The target is a DNA-binding domain-containing protein from Alteromonadaceae.

Target sequence: MSKFHAAFIEYVKTGHFEAIASHLTGAENPGRLAVYRNTFISGCIDGLTRKYPSCEKLLGVDFFKTLAREFSISNPPTNPVLSEFGEDFPEYVRDTLKQEHPDLSYVWDICQLDRAWHHAYFSLEKVPLDEAGIESLIVDIENKSLSLHPSVQLVNVSSAITTLWSQLRDSDISEQMAIEFKPETVLLWRDSGKILHRVLAASEALFILSIYEGKTLGESAEIAMQSDDIDISNTFSQLLLNNLIT

Starting nanobody sequence: EVQLVESGGGVVQPGGSLRLSCAASGFTFGNYYMSWVRQAPGKGPEWVSSILYLTGTTLYADSVKGRFTISRDNSKNTLYLQMNSLRPEDTALYYCARDRGVFPTEELLEEYIHSSQGTLVTVSS

Predicted structure:
């Protein structure tokens, strides 16, 4: 980051012309710099809208824009890679709403799913195991550890909102959906340029999380059996069939 | 043209009940957040309640929580406010508001109290 860029970021955060004045070489004036600042902040808002479209639809354009503007001023991007900007926006939304409006707690869940979608979409490409790699994997399988595809995301949400979230992303909402307080664990992954998702059973979630943490398949299966859902073999088969083991 | 027409106000004793209605026209009612806003004599506008069109979540100001119930009937393009256990402090002009966000902005609060008739609720013995 250049010294000028760092000074501009300080100007964005404070609105004070003196933050950038010593880095100017021309006859710039506060009015023109305010236009540049406002254009920069507007770009940040647009970026958050693209990253969190379901959150915007749920909160409405005016309130979302207010939150996005406040977040962008307080946490301006310091990196030109805008795809990384706004990583903490879901927690900003949660913290803004949590004390006065606990009935909106599911908004944080929706934002977390948007964030996970974005992570899955921009994840590194990686070739899944070929047939020979799978054959080698199944030898002494209980003592093997898996590498999951970089696009794999696990999200714990406190509300049964995954169907609502999917509809918000597709823009085909035909009826109102009441919110049920029922925890879900959602698996997201990239398949041929599309982001797919599935709600996991409790045993599936424990199994996949254990694998993600580096435990062996035997250890992960034992942990998953603490839940009443015991069909771990199907979960493993789905990981293979969806090309999520690398 | 957007029109919102409030009705159902009146005079009621403390502890009484009233049900306000708001007839909406000129827009696709089911696609908007709807709110109730009130203005007591000599005071600024106050947000009372909102209902989200996507989830049906209802939100209330602390001063009315537990006593007031917002609802909507999208087939009749009508917003309702059931007011129970009314107090003298609830005396105000009541306005319904259309919004494009969960909460009305301060600008919208001022707009709504100047752009519709409202319905008067008086709570007195």

All structures and binding effects described here are computed, not measured.

## Gly101→Asn

What happens when binder Gly101, which only grazes target Leu59, Gly60 and Phe63, becomes asparagine?

The predicted effect is strongly negative, and the variant has no reliable pose. This spot may lack room for a side chain, or need a backbone shape that favors glycine. The starting sequence remains the working design.

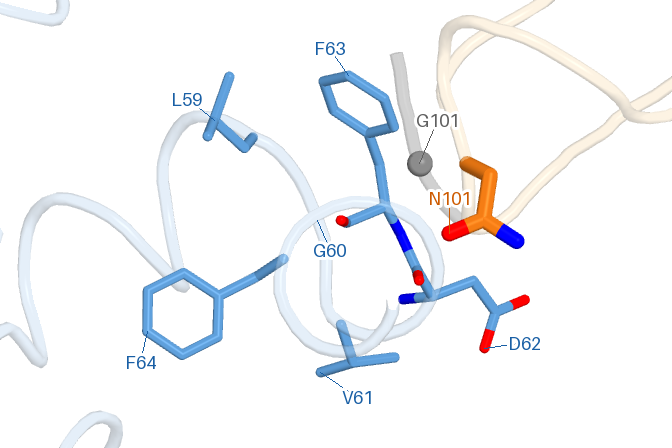
Gly101→Asn laid onto the earlier pose, with the old residue gray, the new side chain orange and target residues Leu59 through Phe64 blue. In every panel, a dashed line is a polar contact in that particular model; only those that persist from model to model count as bonds in the text.

## Phe103→Trp

Binder Phe103 rests against target Phe63, His101 and Leu104. How does tryptophan fare there?

It is predicted to diminish binding greatly and is dropped. The complex cannot be modelled with confidence, perhaps because the double ring is too large for this patch.

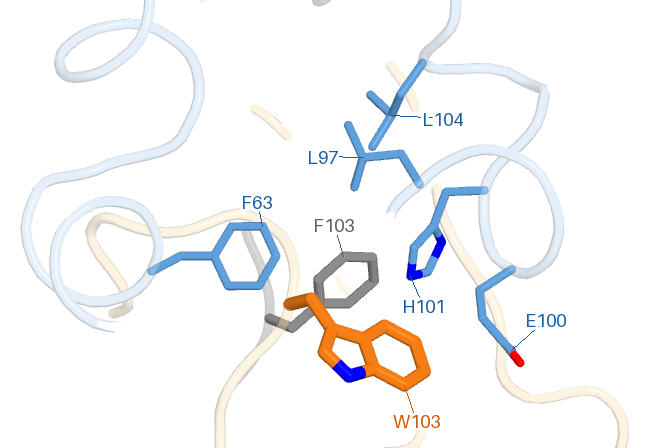
Phe103→Trp beside target Phe63, His101 and Leu104.

## Thr55→Met

Binder Thr55 hydrogen-bonds to target Tyr106 and lies against both it and Ile179. What does methionine do in its place?

Predicted binding falls sharply, so threonine stays. No dependable pose emerges, plausibly because methionine lacks the hydroxyl and needs more space.

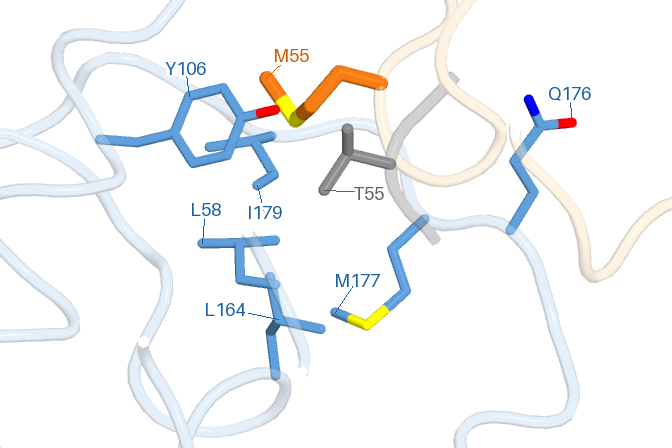
Thr55→Met near target Tyr106, Met177 and Ile179.

## Thr57→Val

What if valine replaces binder Thr57, which touches target Asp103 and hydrogen-bonds to target Tyr106?

The predicted effect is negative, the pose becomes uncertain, and Thr57 is retained. Valine has nearly the same shape but a methyl in place of the hydroxyl, which suggests that the hydrogen bond matters.

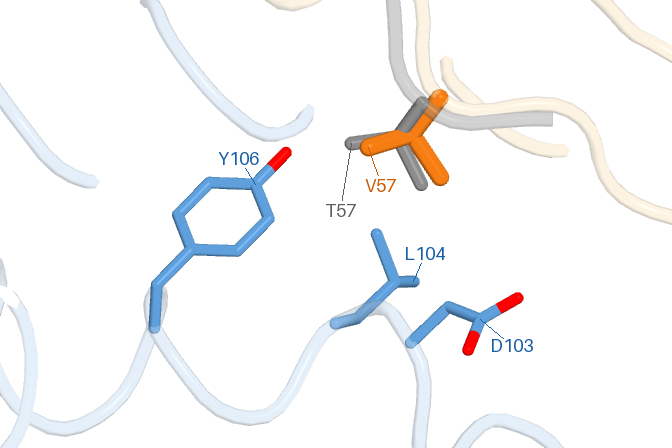
Thr57→Val with target Asp103, Leu104 and Tyr106.

## Arg100→Leu

Binder Arg100 shares a backbone hydrogen bond with target Val61. Does switching to leucine matter?

The substitution is predicted to diminish binding and is set aside. The variant cannot be placed reliably. Leucine could offer the same backbone bond, so arginine's side chain probably contributes, perhaps through its positive charge near target Asp62.

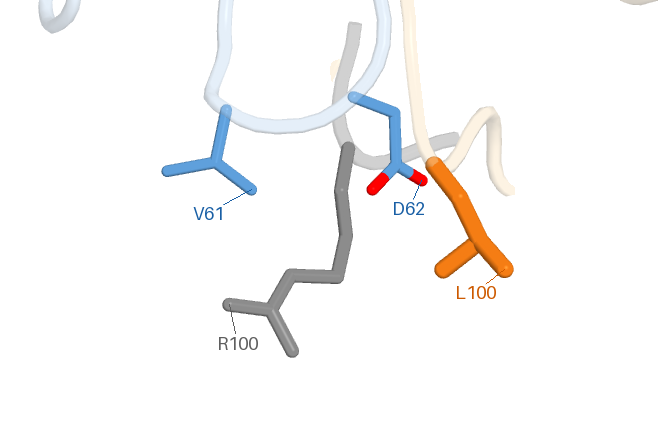
Arg100→Leu overlaid on the earlier pose, beside target Val61 and Asp62.

## Thr55→Tyr

How does tyrosine compare with binder Thr55, which hydrogen-bonds to target Tyr106 and contacts target Ile179?

Its predicted effect is strongly negative, leaving the working design unchanged. No convincing pose is found. Tyrosine has a hydroxyl, but its bulky ring probably holds that group too far out to stand in for threonine's.

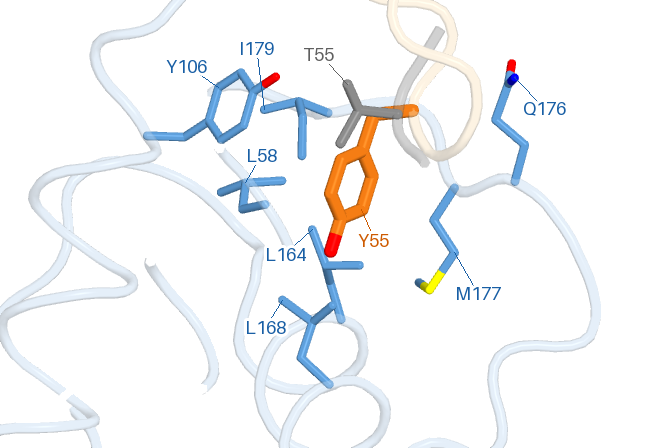
Thr55→Tyr laid onto the earlier pose, among target Tyr106, Leu164 and Ile179.

## Phe103→Leu

What follows when leucine takes the place of binder Phe103 against target Phe63, His101 and Leu104?

This is predicted to boost binding, and Leu103 enters the working design. It still meets target Phe63 and His101, though no longer Leu104. A smaller hydrophobic side chain may fit more comfortably, even at the cost of a contact.

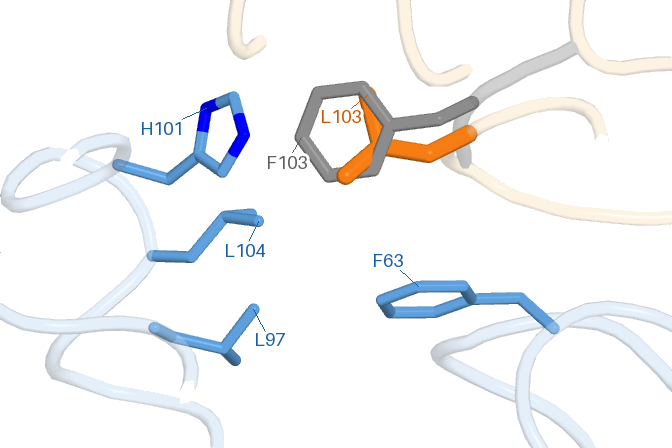
Phe103→Leu with target Phe63, Leu97, His101 and Leu104.

## Thr55→Met alongside Leu103

With Leu103 in the binder, Thr55 still hydrogen-bonds to target Tyr106 and touches target Ile179. How does methionine fare now?

Again the predicted loss of binding is large, and Thr55 stays. The pose is unresolved, suggesting that the change at binder position 103 does not ease the demands on this site.

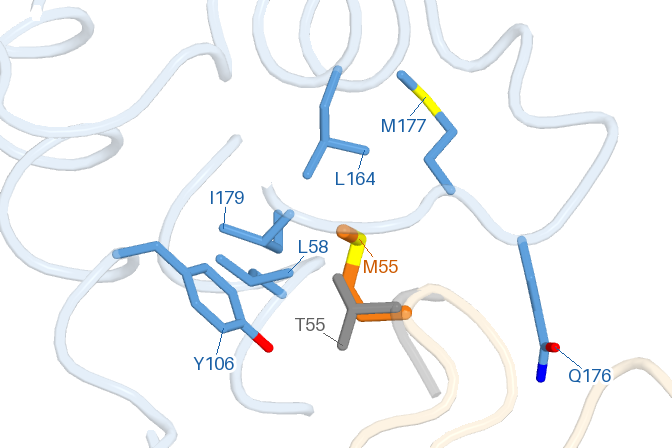
Thr55→Met amid target Leu58, Tyr106 and Ile179.

## Leu103→Tyr

Binder Leu103 sits against target Phe63 and His101. What if it becomes tyrosine?

The variant is predicted to bind far more weakly and is discarded. As with tryptophan, there is no trustworthy pose. A ring tipped with a hydroxyl may be too long or too polar here.

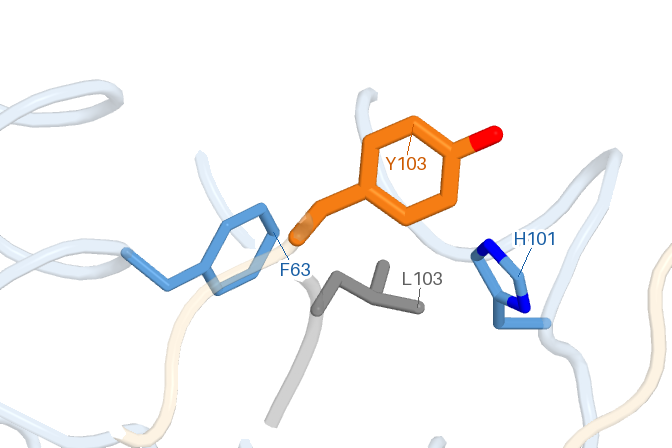
Leu103→Tyr superimposed on the earlier pose, with target Phe63 and His101.

## Leu54→Ile

Binder Leu54 contacts target Leu58 and Ile173, and its backbone hydrogen-bonds to that of target Met177. What does its isomer, isoleucine, change?

The predicted effect is positive, so Ile54 is carried forward. It keeps the Leu58 contact and the backbone bond but loses Ile173. These contacts do not explain the gain, though branching nearer the backbone might steady the binder's loop.

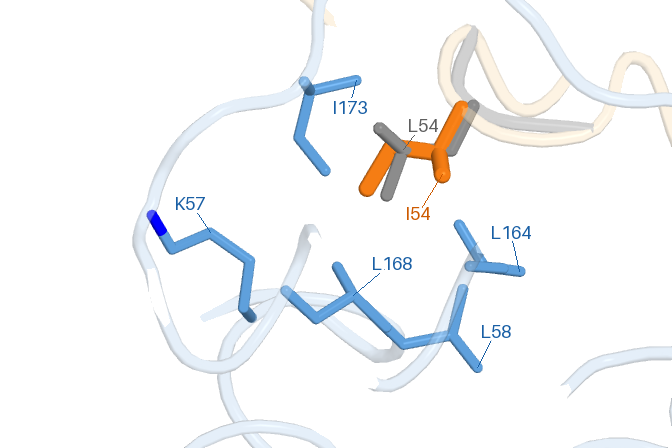
Leu54→Ile near target Lys57, Leu58 and Ile173.

## Leu103→Asp

What comes of putting aspartate where binder Leu103 meets target Phe63 and His101?

Predicted binding drops steeply, and leucine is kept. Asp103 makes no lasting contact and the binder shifts. Its Arg100 and Val102 lose their backbone bonds to target Val61 and Leu59, while its Tyr33 and Leu59 pick up other contacts. Burying a charge against this largely hydrophobic patch is probably costly.

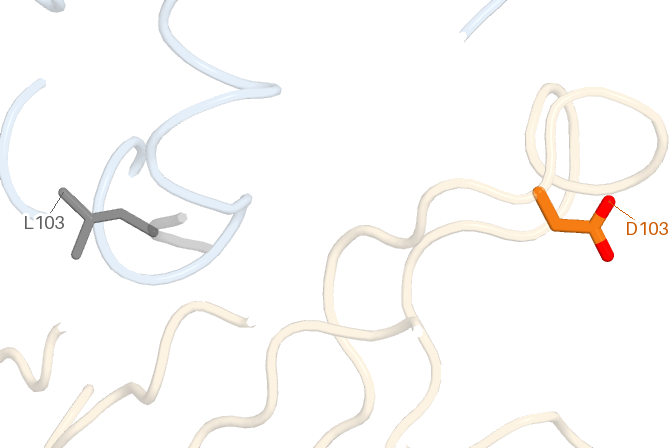
Phe103's replacement leucine changed to aspartate (Leu103→Asp), with the old binder laid onto the new pose.

## Thr105→Val

Binder Thr105 only brushes target Asp62 and Thr66. Does valine make a difference?

It is predicted to diminish binding greatly and is not adopted. No reliable pose remains. Such light contacts do not account for so large an effect, although the hydroxyl may support the loop's shape or suit the polar surroundings.

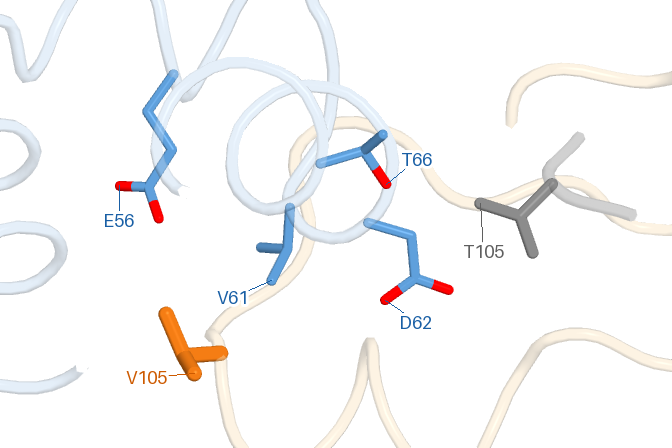
Thr105→Val placed on the earlier pose, near target Asp62 and Thr66.

## Arg100→Val

In the working design, Arg100 lies against target Asp62 in a salt bridge and bonds to the backbone of target Val61. How does valine compare?

The predicted effect is negative, so arginine remains. Val100 scarcely reaches Asp62, while binder Tyr33 gains contacts with target Leu59 and Gly60. These apparently cannot make up for the lost charge pairing.

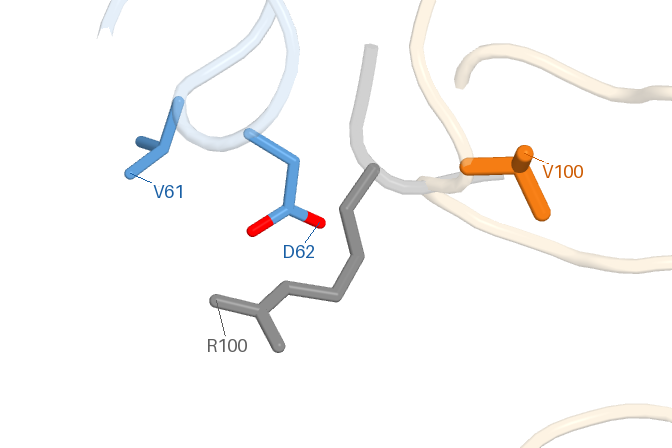
Arg100→Val next to target Val61 and Asp62.

## Thr55→His

What if histidine replaces binder Thr55, the hydrogen-bond partner of target Tyr106 and neighbor of target Ile179?

A large loss of binding is predicted, and the working design keeps threonine. The variant finds no convincing pose. Histidine can form hydrogen bonds, so polarity alone seems insufficient: like methionine and tyrosine, it is probably too big.

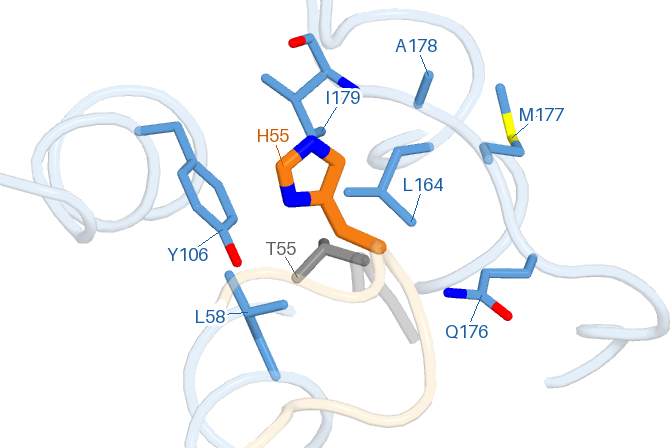
Thr55→His among target Tyr106, Met177 and Ile179.

## Val102→Pro

Binder Val102 touches target Leu59, Phe63 and Leu104, with a backbone hydrogen bond to that Leu59. What does proline do here?

It is predicted to boost binding and joins the working design. Pro102 retains only the packing against target Leu59, and binder Arg100 loses its backbone bond to target Val61. Meanwhile, binder Leu52 and Thr105 settle against target Leu104 and Asp62, respectively. Proline's ring may hold the loop in a favorable shape, outweighing the lost bonds.

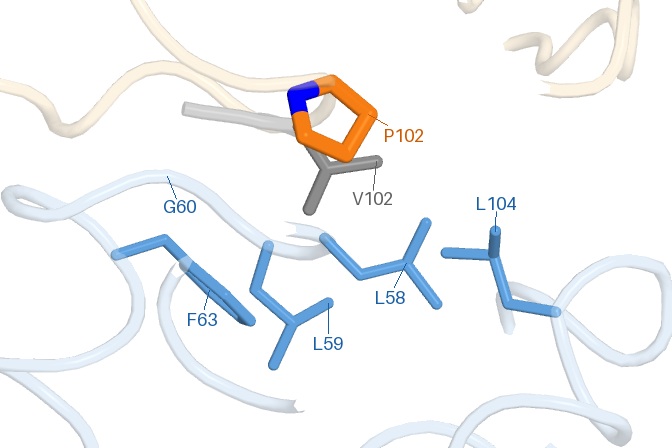
Val102→Pro with target Leu59, Phe63 and Leu104.

## Arg100→Phe

Binder Arg100 now engages the target through its salt bridge to Asp62. What happens with phenylalanine instead?

The predicted effect is strongly negative, and Arg100 stays. Phe100 finds no stable partner. Binder Tyr33 loses its hydrogen bonds to the target backbone, and both it and Pro102 change their packing. Trading the charge for a rigid ring seems to disturb the wider interface.

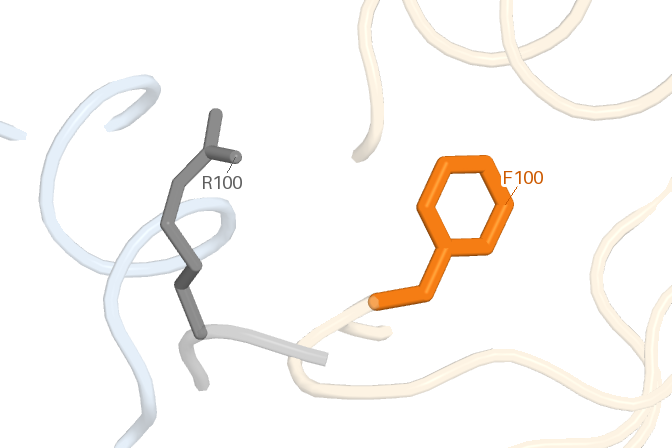
Arg100→Phe, with the old binder overlaid on the new pose.

## Ile54→Leu

Binder Ile54 touches target Leu58 and shares a backbone bond with target Met177. With Pro102 present, what does returning to leucine do?

The reversal is predicted to diminish binding, so Ile54 is retained. Leucine keeps both interactions and regains target Ile173. This agrees with the earlier comparison and suggests that side-chain shape matters more here than the added contact.

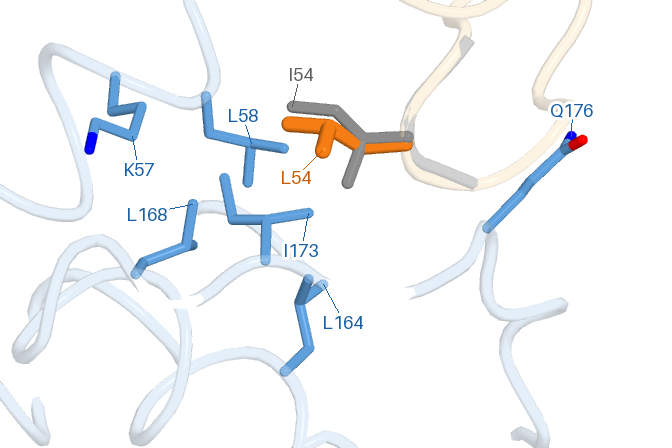
Ile54→Leu beside target Leu58, Ile173 and Gln176.

## The resulting design

Which design comes out best overall?

It combines Leu54→Ile, Val102→Pro and Phe103→Leu, has a confidently modelled interface, and is predicted to bind far better than the start.

Final sequence: EVQLVESGGGVVQPGGSLRLSCAASGFTFGNYYMSWVRQAPGKGPEWVSSILYITGTTLYADSVKGRFTISRDNSKNTLYLQMNSLRPEDTALYYCARDRGPLPTEELLEEYIHSSQGTLVTVSS

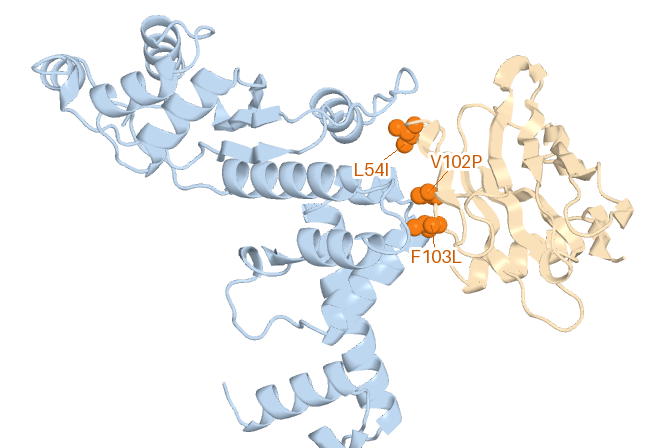
The whole final complex, with the target pale blue, the binder pale orange and side chains that differ from the start as orange spheres.

## What the predictions favor

What does this target want from a binder?

The predictions favor compact hydrophobic side chains: binder Ile54 against target Leu58, Pro102 against target Leu59, and Leu103 against target Phe63 and His101. They also favor particular polar partners, namely binder Thr55 and Thr57 hydrogen-bonding to target Tyr106, and Arg100 pairing with target Asp62. Binder Gly101 and Thr105 are best left in place, though each faces only one alternative here.

Several unvaried binder residues complete the modelled interface. Tyr33 bonds to the backbone of target Lys57 and Leu58, Trp47 meets target His101, Leu52 and Leu59 cover target Leu104, and Leu108 touches target Asp62.

In the binder, the predictions argue against larger side chains at 55, aromatic rings or a negative charge at 103, leucine at 54, and hydrophobic replacements at 57, 100 and 105.